Design review of a minibinder against acyl carrier protein

The target is an acyl carrier protein from Eubacteriales, of the family that carries growing acyl chains during fatty acid synthesis. The site is a mostly helical surface of hydrophobic side chains bordered by acidic residues and a pair of arginines.

Target sequence: MVELERVQQLLAMASPKEIEEITPEKHLISDLEMDSFGLMEVVMAFEDEFGVEIPDRDLRLLDTVEDVLIYLEDKTGTQHMPARVF

Starting binder, 77 residues: SLLEELIEVEREYRDLSPSVLRLIVLNSFIRAVLAPVGPDKRAKRERYREDRGELEREFERRWRIVDEIIREERRAQ

Computed backbone of the complex, before any changes:
Amino acid sequence: MVELERVQQLLAMASPKEIEEITPEKHLISDLEMDSFGLMEVVMAFEDEFGVEIPDRDLRLLDTVEDVLIYLEDKTGTQHMPARVF
Amino acid sequence: SLLEELIEVEREYRDLSPSVLRLIVLNSFIRAVLAPVGPDKRAKRERYREDRGELEREFERRWRIVDEIIREERRAQ
Repeated sequence: MVELERVQQLLAMASPKEIEEITPEKHLISDLEMDSFGLMEVVMAFEDEFGVEIPDRDLRLLDTVEDVLIYLEDKTGTQHMPARVF
Repeated sequence: SLLEELIEVEREYRDLSPSVLRLIVLNSFIRAVLAPVGPDKRAKRERYREDRGELEREFERRWRIVDEIIREERRAQ
């Protein structure tokens, strides 16, 4: 399970906002005031910290903090055996 | 070349909002520039952090060219 606190710590690297303001509903650019270079640093940090690869086209999926959580859980889940679906 | 690659990325995603398009083009630029570092994600992250100011200047210069080409194409329609 991808923990919010871990994601918050990485996002704080590129946002002028305090960690307490980095809540799931916040938009990365408009609410957290991240610039594109800061966001790229964070994307590389996600890849390093979670052992995932984030292709160019997936960047459009990462609008809010919650989007990041969902995305990372999906990517880290695919590195384990998938859950059975009935 | 790198410039040609960035133009191709822009054309593929040109229907996206300007801020998202710039982000995708930037990511393509960063991946291309950091490719010689190799597959080690931590090494790439450290190189980006060390070189960020230079990479920002390089990207902005290339982005200005890409943006101008896009504007010219739209006026020609």

Nothing here is measured in the laboratory; all structures and changes in binding are computed. In the starting model, binder helix 2 lies against target S36, L39, M40, D56 and L59, while helix 3 covers target F37, E41, M44 and D48. Every substitution is made in the binder, and each candidate is built on and compared with the best design so far.

The first candidate is E56M, replacing a helix 3 glutamate that rests against target F37. The predicted effect is negative. The complex cannot be modelled reliably, so there are no new contacts to interpret.

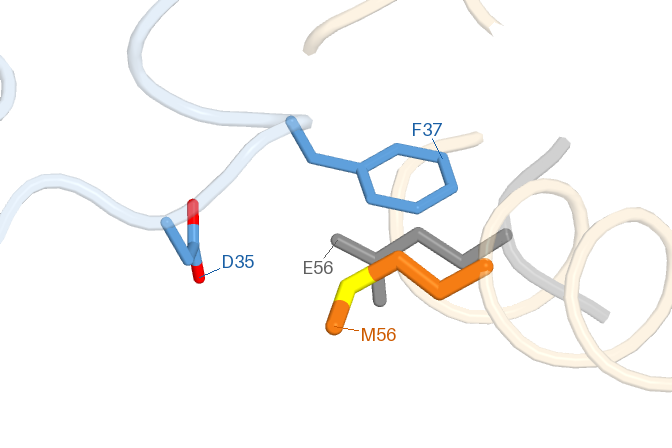
Binder E56M beside target D35 and F37, with the old side chain gray, the new one orange and target residues blue. Throughout, dashed lines are the polar contacts of just the one model drawn; some don't hold up in repeat predictions, and the text doesn't count them.

K41L replaces a helix 3 lysine that touches target E47 and D48 and hydrogen bonds to the backbone of target V52. Predicted binding is essentially unchanged, and lysine stays. Leucine touches both acids but loses the hydrogen bond, which a new salt bridge from binder R42 to target D48 may offset.

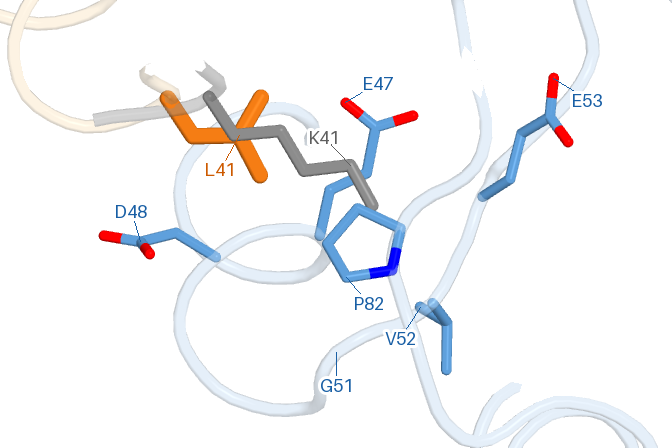
Binder K41L near target E47, D48 and V52.

N27R changes a helix 2 asparagine that contacts target M40 and L59 and hydrogen bonds to target D56. The result is a large predicted gain, and N27R is carried forward. Arginine stays against target M40, forms salt bridges with target E47 and D56, and hydrogen bonds to the backbone of target I54, taking over the E47 and I54 contacts from binder R31. Its length probably lets it cross the hydrophobic surface and place its charge between the acids.

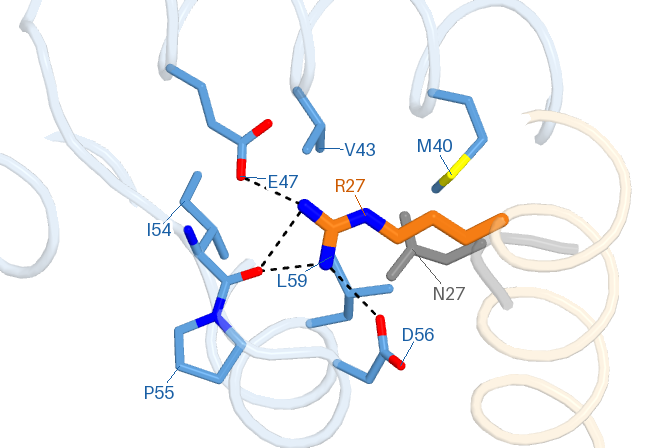
Binder N27R among target M40, E47, I54 and D56.

E56R reverses the charge of the glutamate lying against target F37 and close to target D35. It is predicted to weaken binding. Arginine keeps the ring contact and pairs with D35, which looks favorable, but binder D15 loses its salt bridge to target R57 and binder R45 leaves target M44 and A45. These distant losses may outweigh the local match.

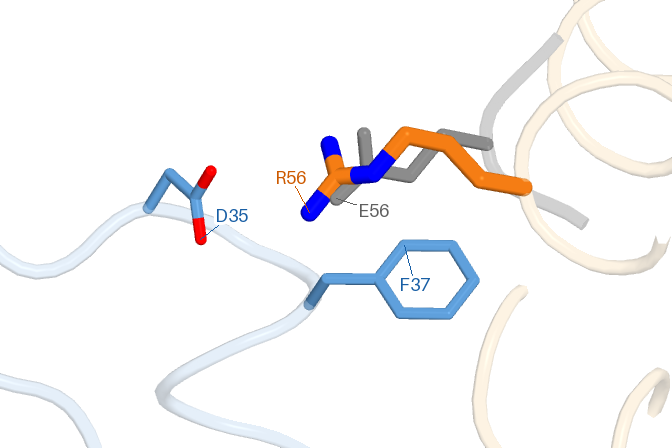
Binder E56R beside target D35 and F37.

I24H replaces a helix 2 isoleucine resting on target D56. This candidate shows a predicted loss. Histidine keeps that contact and adds a hydrogen bond to the D56 backbone, but binder Y13 separates from target D56 and R57, and binder D15 from target R57. Disturbing these neighbors is a plausible cause.

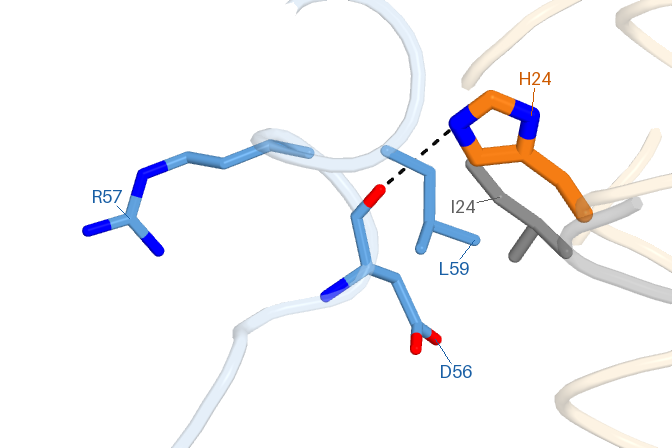
Binder I24H near target D56, R57 and L59.

R49N shortens a helix 3 arginine that forms a salt bridge with target E41. The predicted effect is negative. Asparagine only grazes E41, and is probably a poor partner because it lacks both reach and charge.

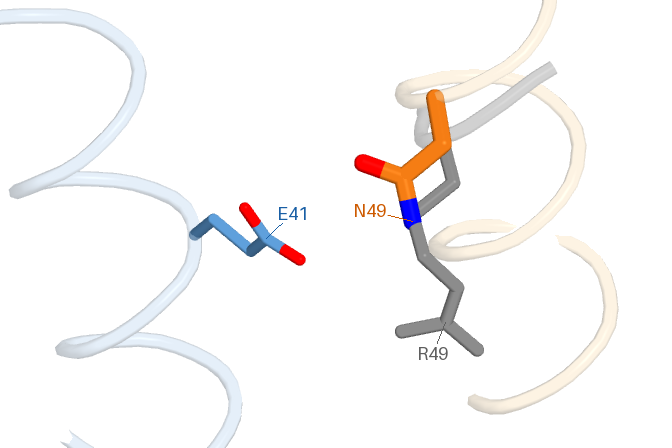
Binder R49N beside target E41.

R45L replaces a helix 3 arginine that lies over target M44 and A45 and forms salt bridges with target D48 and E49. It is predicted to strengthen binding and joins the best design so far. Leucine sits against target E41, M44 and A45, while binder K41 regains its contacts with target E47 and V52. A compact hydrophobic side chain seems to suit this methionine and alanine patch well enough to repay the lost salt bridges.

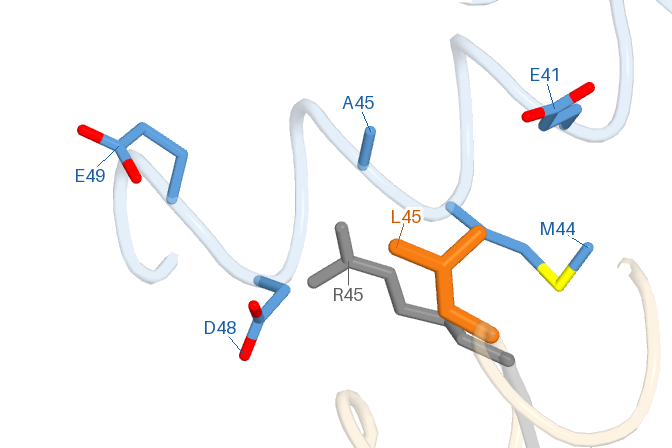
Binder R45L among target E41, M44, A45, D48 and E49.

F59H alters a helix 3 phenylalanine that meets target F37. A predicted loss follows. Histidine still meets the ring, though binder I30 loses touch with target M44. The smaller, more polar imidazole is likely a poorer cover for target F37.

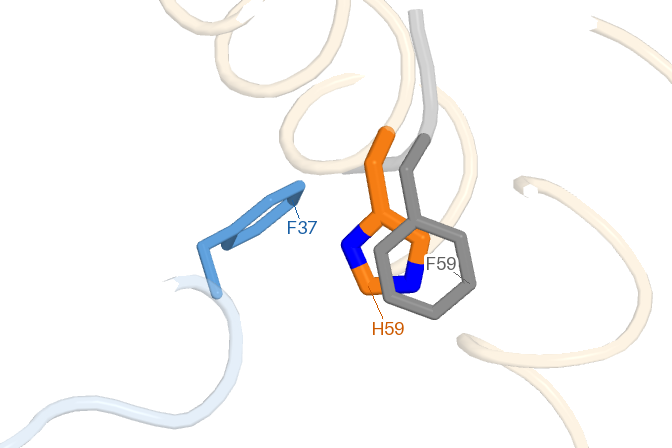
Binder F59H beside target F37.

S19R lengthens a helix 2 serine that has no consistent contact with the target. The substitution is predicted to weaken binding. Arginine merely brushes target I29, and the contacts do not explain the loss.

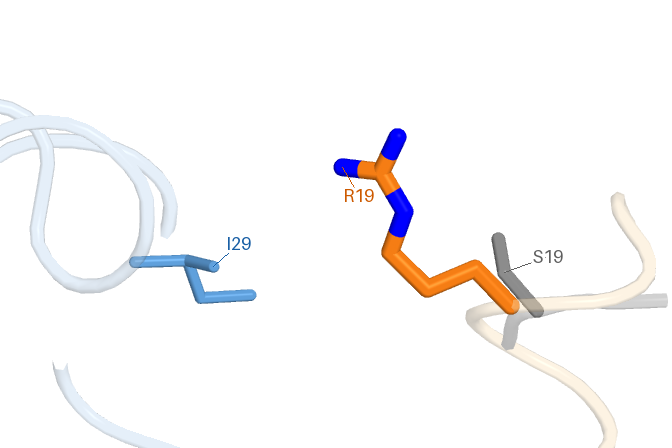
Binder S19R near target I29.

S19E puts an acid in place of the same free serine. The predicted effect is neutral, and serine stays. Glutamate also finds no lasting partner on the target, which may be why it matters so little.

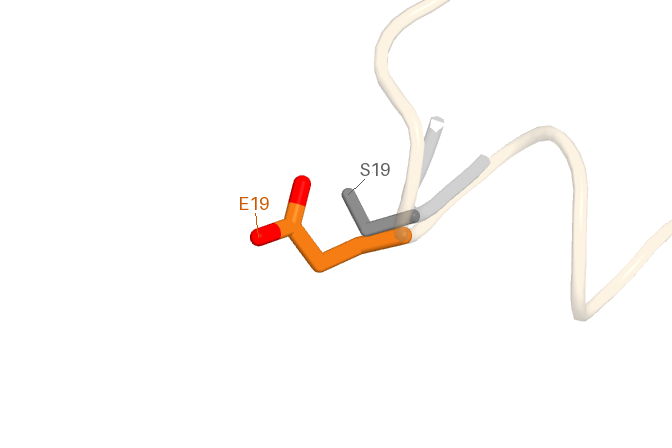
Binder S19E, with no target residue close enough to draw.

The next candidate combines E10A in helix 1 with K44L in helix 3, where neither original residue touches the target consistently. The pair gives a predicted gain, and both are carried forward. Binder A10 remains off the interface, while binder L44 now contacts target M44. Elsewhere, binder Y13 gains a hydrogen bond to target D56 as binder R31 loses its salt bridge there. Extra hydrophobic cover for M44 is a plausible reason, but neither substitution is tested alone.

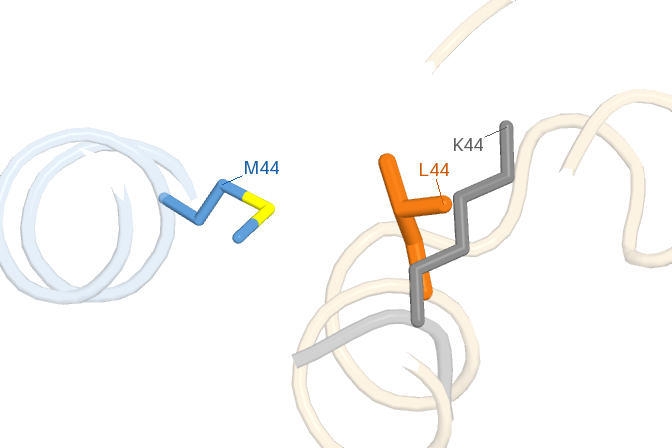
Binder K44L beside target M44.

I24Y and R52T together replace the isoleucine on target D56 and a helix 3 arginine that lies against target F37 and forms salt bridges with target D35 and E41. The predicted effect is strongly negative. No dependable arrangement of the complex emerges. Threonine cannot make those salt bridges and tyrosine may crowd its surroundings, but their shares of the loss are unknown.

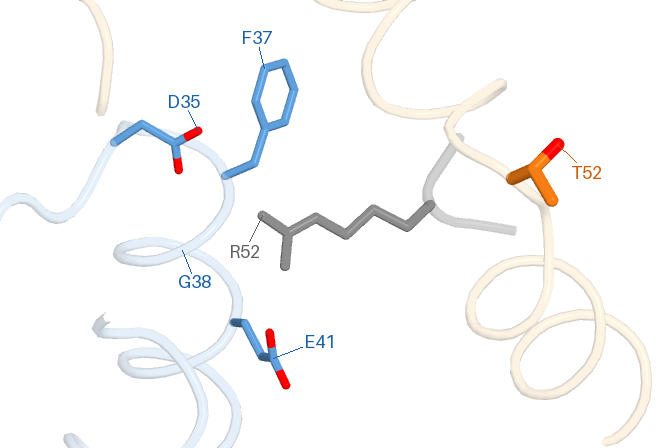
Binder R52T, overlaid on the earlier design's pose, near target D35, F37 and E41.

I24R places a positive charge where isoleucine touches target D56. The predicted loss is large. Arginine touches D56 without forming a salt bridge, and although binder R31 regains one, binder Y13 loses its hold on target D56 and R57. As with histidine, the likely cost is displacement of Y13.

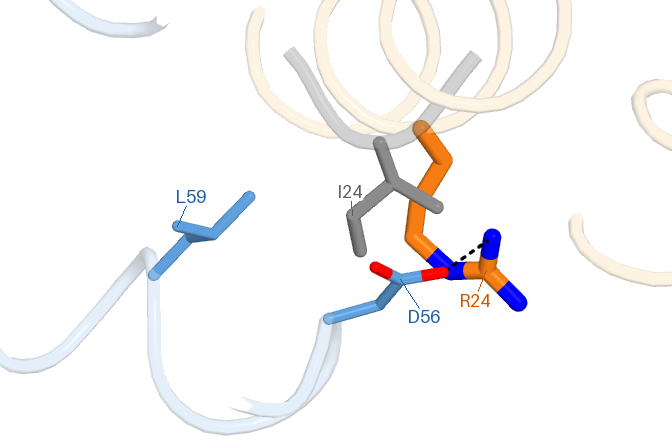
Binder I24R near target D56 and L59.

L16H and E60D change a loop leucine that grazes target R57 and R60 and a helix 3 glutamate touching target F37. Together they are predicted to weaken binding. Histidine settles against target R60, and aspartate keeps the F37 contact. However, binder Y13 loses its hydrogen bond to target D56, and both it and binder D15 release target R57. That may account for the result, though it cannot be assigned to either substitution.

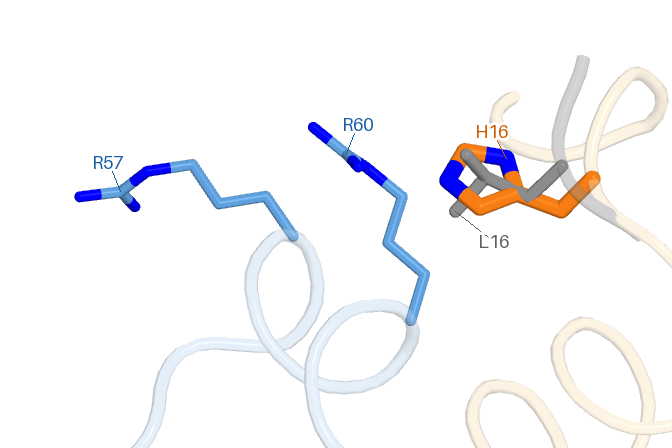
Binder L16H near target R57 and R60.

D15Q and L44Y replace the loop aspartate paired with target R57 and the leucine on target M44. This candidate brings a large predicted loss. Glutamine makes no lasting contact, while tyrosine still touches M44. Binder Y13 loses its hydrogen bond, binder K41 leaves target E47, and binder R42 loses its salt bridge to target D48. The missing charge, the bulkier ring or both could be responsible.

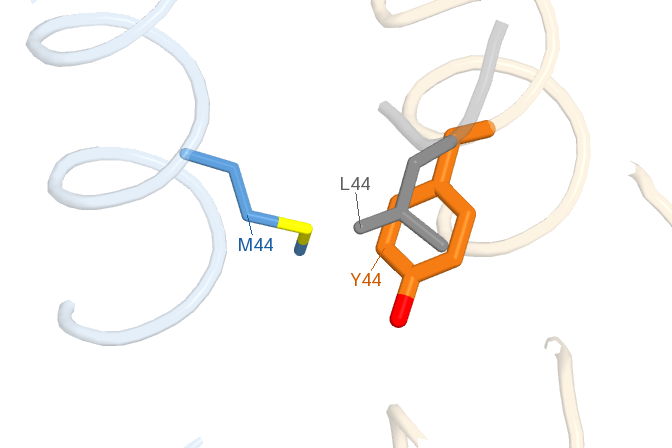
Binder L44Y beside target M44.

K41R exchanges the lysine lying along target E47 and D48 for another basic residue. Predicted binding holds level, so lysine remains. Arginine adds contact with target G51 and a hydrogen bond to the backbone of target V52. Taken with the leucine result, this suggests that the bond counts for little.

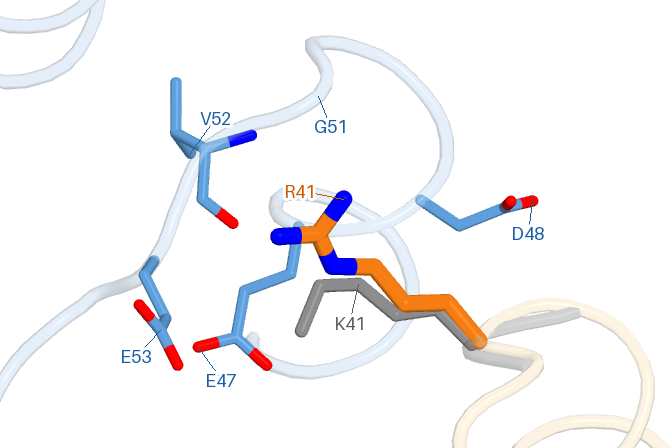
Binder K41R near target E47, D48, G51 and V52.

Y13N is paired with K41L. The helix 1 tyrosine rests on target D56 and R57 and hydrogen bonds to D56, while the lysine touches target E47 and D48. The predicted effect is negative. Asparagine offers only a hydrogen bond to target R57, leucine keeps the lysine's contacts, and binder E60 leaves target F37. Losing the ring is the likelier cause, since K41L alone is neutral, although in an earlier background.

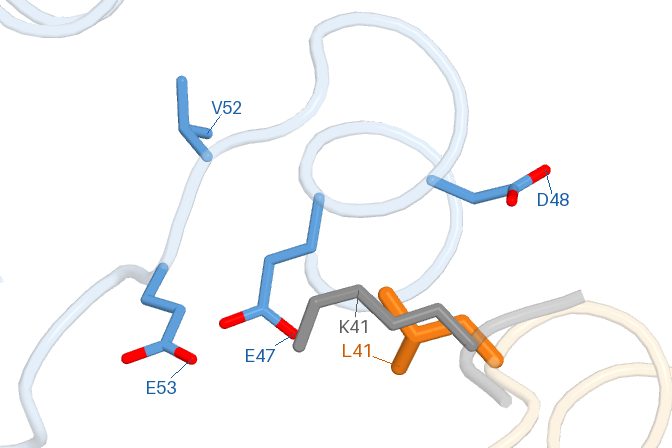
Binder K41L near target E47, D48, V52 and E53.

S19W puts a large ring in place of the serine that makes no regular target contact. No appreciable change is predicted, and it is not kept. Tryptophan reaches target I29, S36 and L39, but added contact at this edge apparently brings no net benefit.

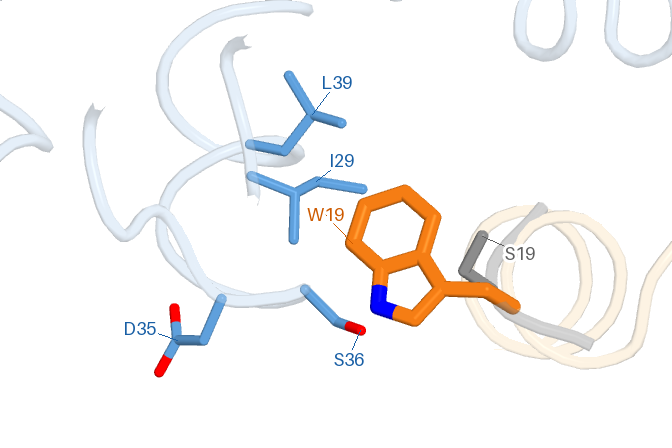
Binder S19W near target I29, S36 and L39.

L23V trims a helix 2 leucine that touches target S36, L39, M40 and L59. The predicted effect is neutral, and leucine stays. Valine retains only target S36 and L39, and binder Y13 loses its hydrogen bond to target D56. The position seems to tolerate a smaller hydrophobic residue, and Y13 may matter more for its ring than for that bond.

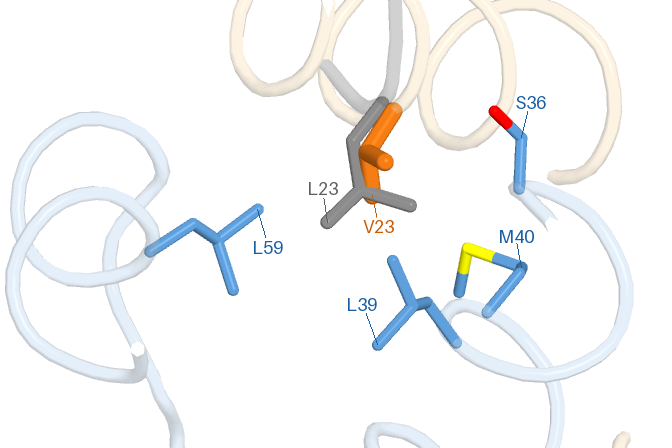
Binder L23V among target S36, L39, M40 and L59.

The best design overall carries E10A, N27R, K44L and R45L. It shows a large predicted gain over the start, and its interface is modelled with confidence.

Final sequence: SLLEELIEVAREYRDLSPSVLRLIVLRSFIRAVLAPVGPDKRALLERYREDRGELEREFERRWRIVDEIIREERRAQ

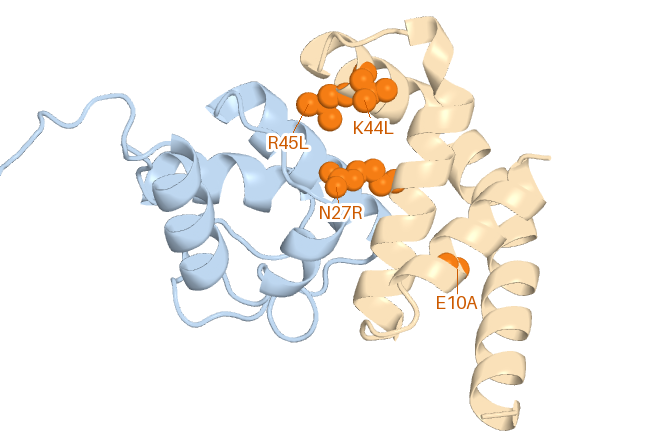
The final complex, with the target pale blue, the binder pale orange and the side chains changed by E10A, N27R, K44L and R45L as orange spheres.

The predictions favor a binder that covers target F37, M40 and M44 with hydrophobic side chains and reaches the surrounding acids with arginines. On binder helix 2, that means arginine at 27, spanning target E47 and D56, with L23, L26 and I30 around target M40. On binder helix 3, it means leucine at 45 and probably at 44, joining Y48 over target M44, and phenylalanine at 59 against target F37. Binder R49 is favored opposite target E41, and binder R52 pairs with target D35 and E41, though its contribution is not isolated. Near target D56 and R57, the models favor keeping binder Y13, D15 and I24 together.

The predictions argue against histidine or arginine at binder position 24, a short neutral residue at 49, a polar ring at 59, and methionine or arginine at 56. Binder positions 41 and 23 tolerate the substitutions tried, and position 19 accepts glutamate or tryptophan but not arginine. Adding positive charge simply because the target is acidic is not favored, and a new contact appears worthwhile only when it outweighs those it displaces.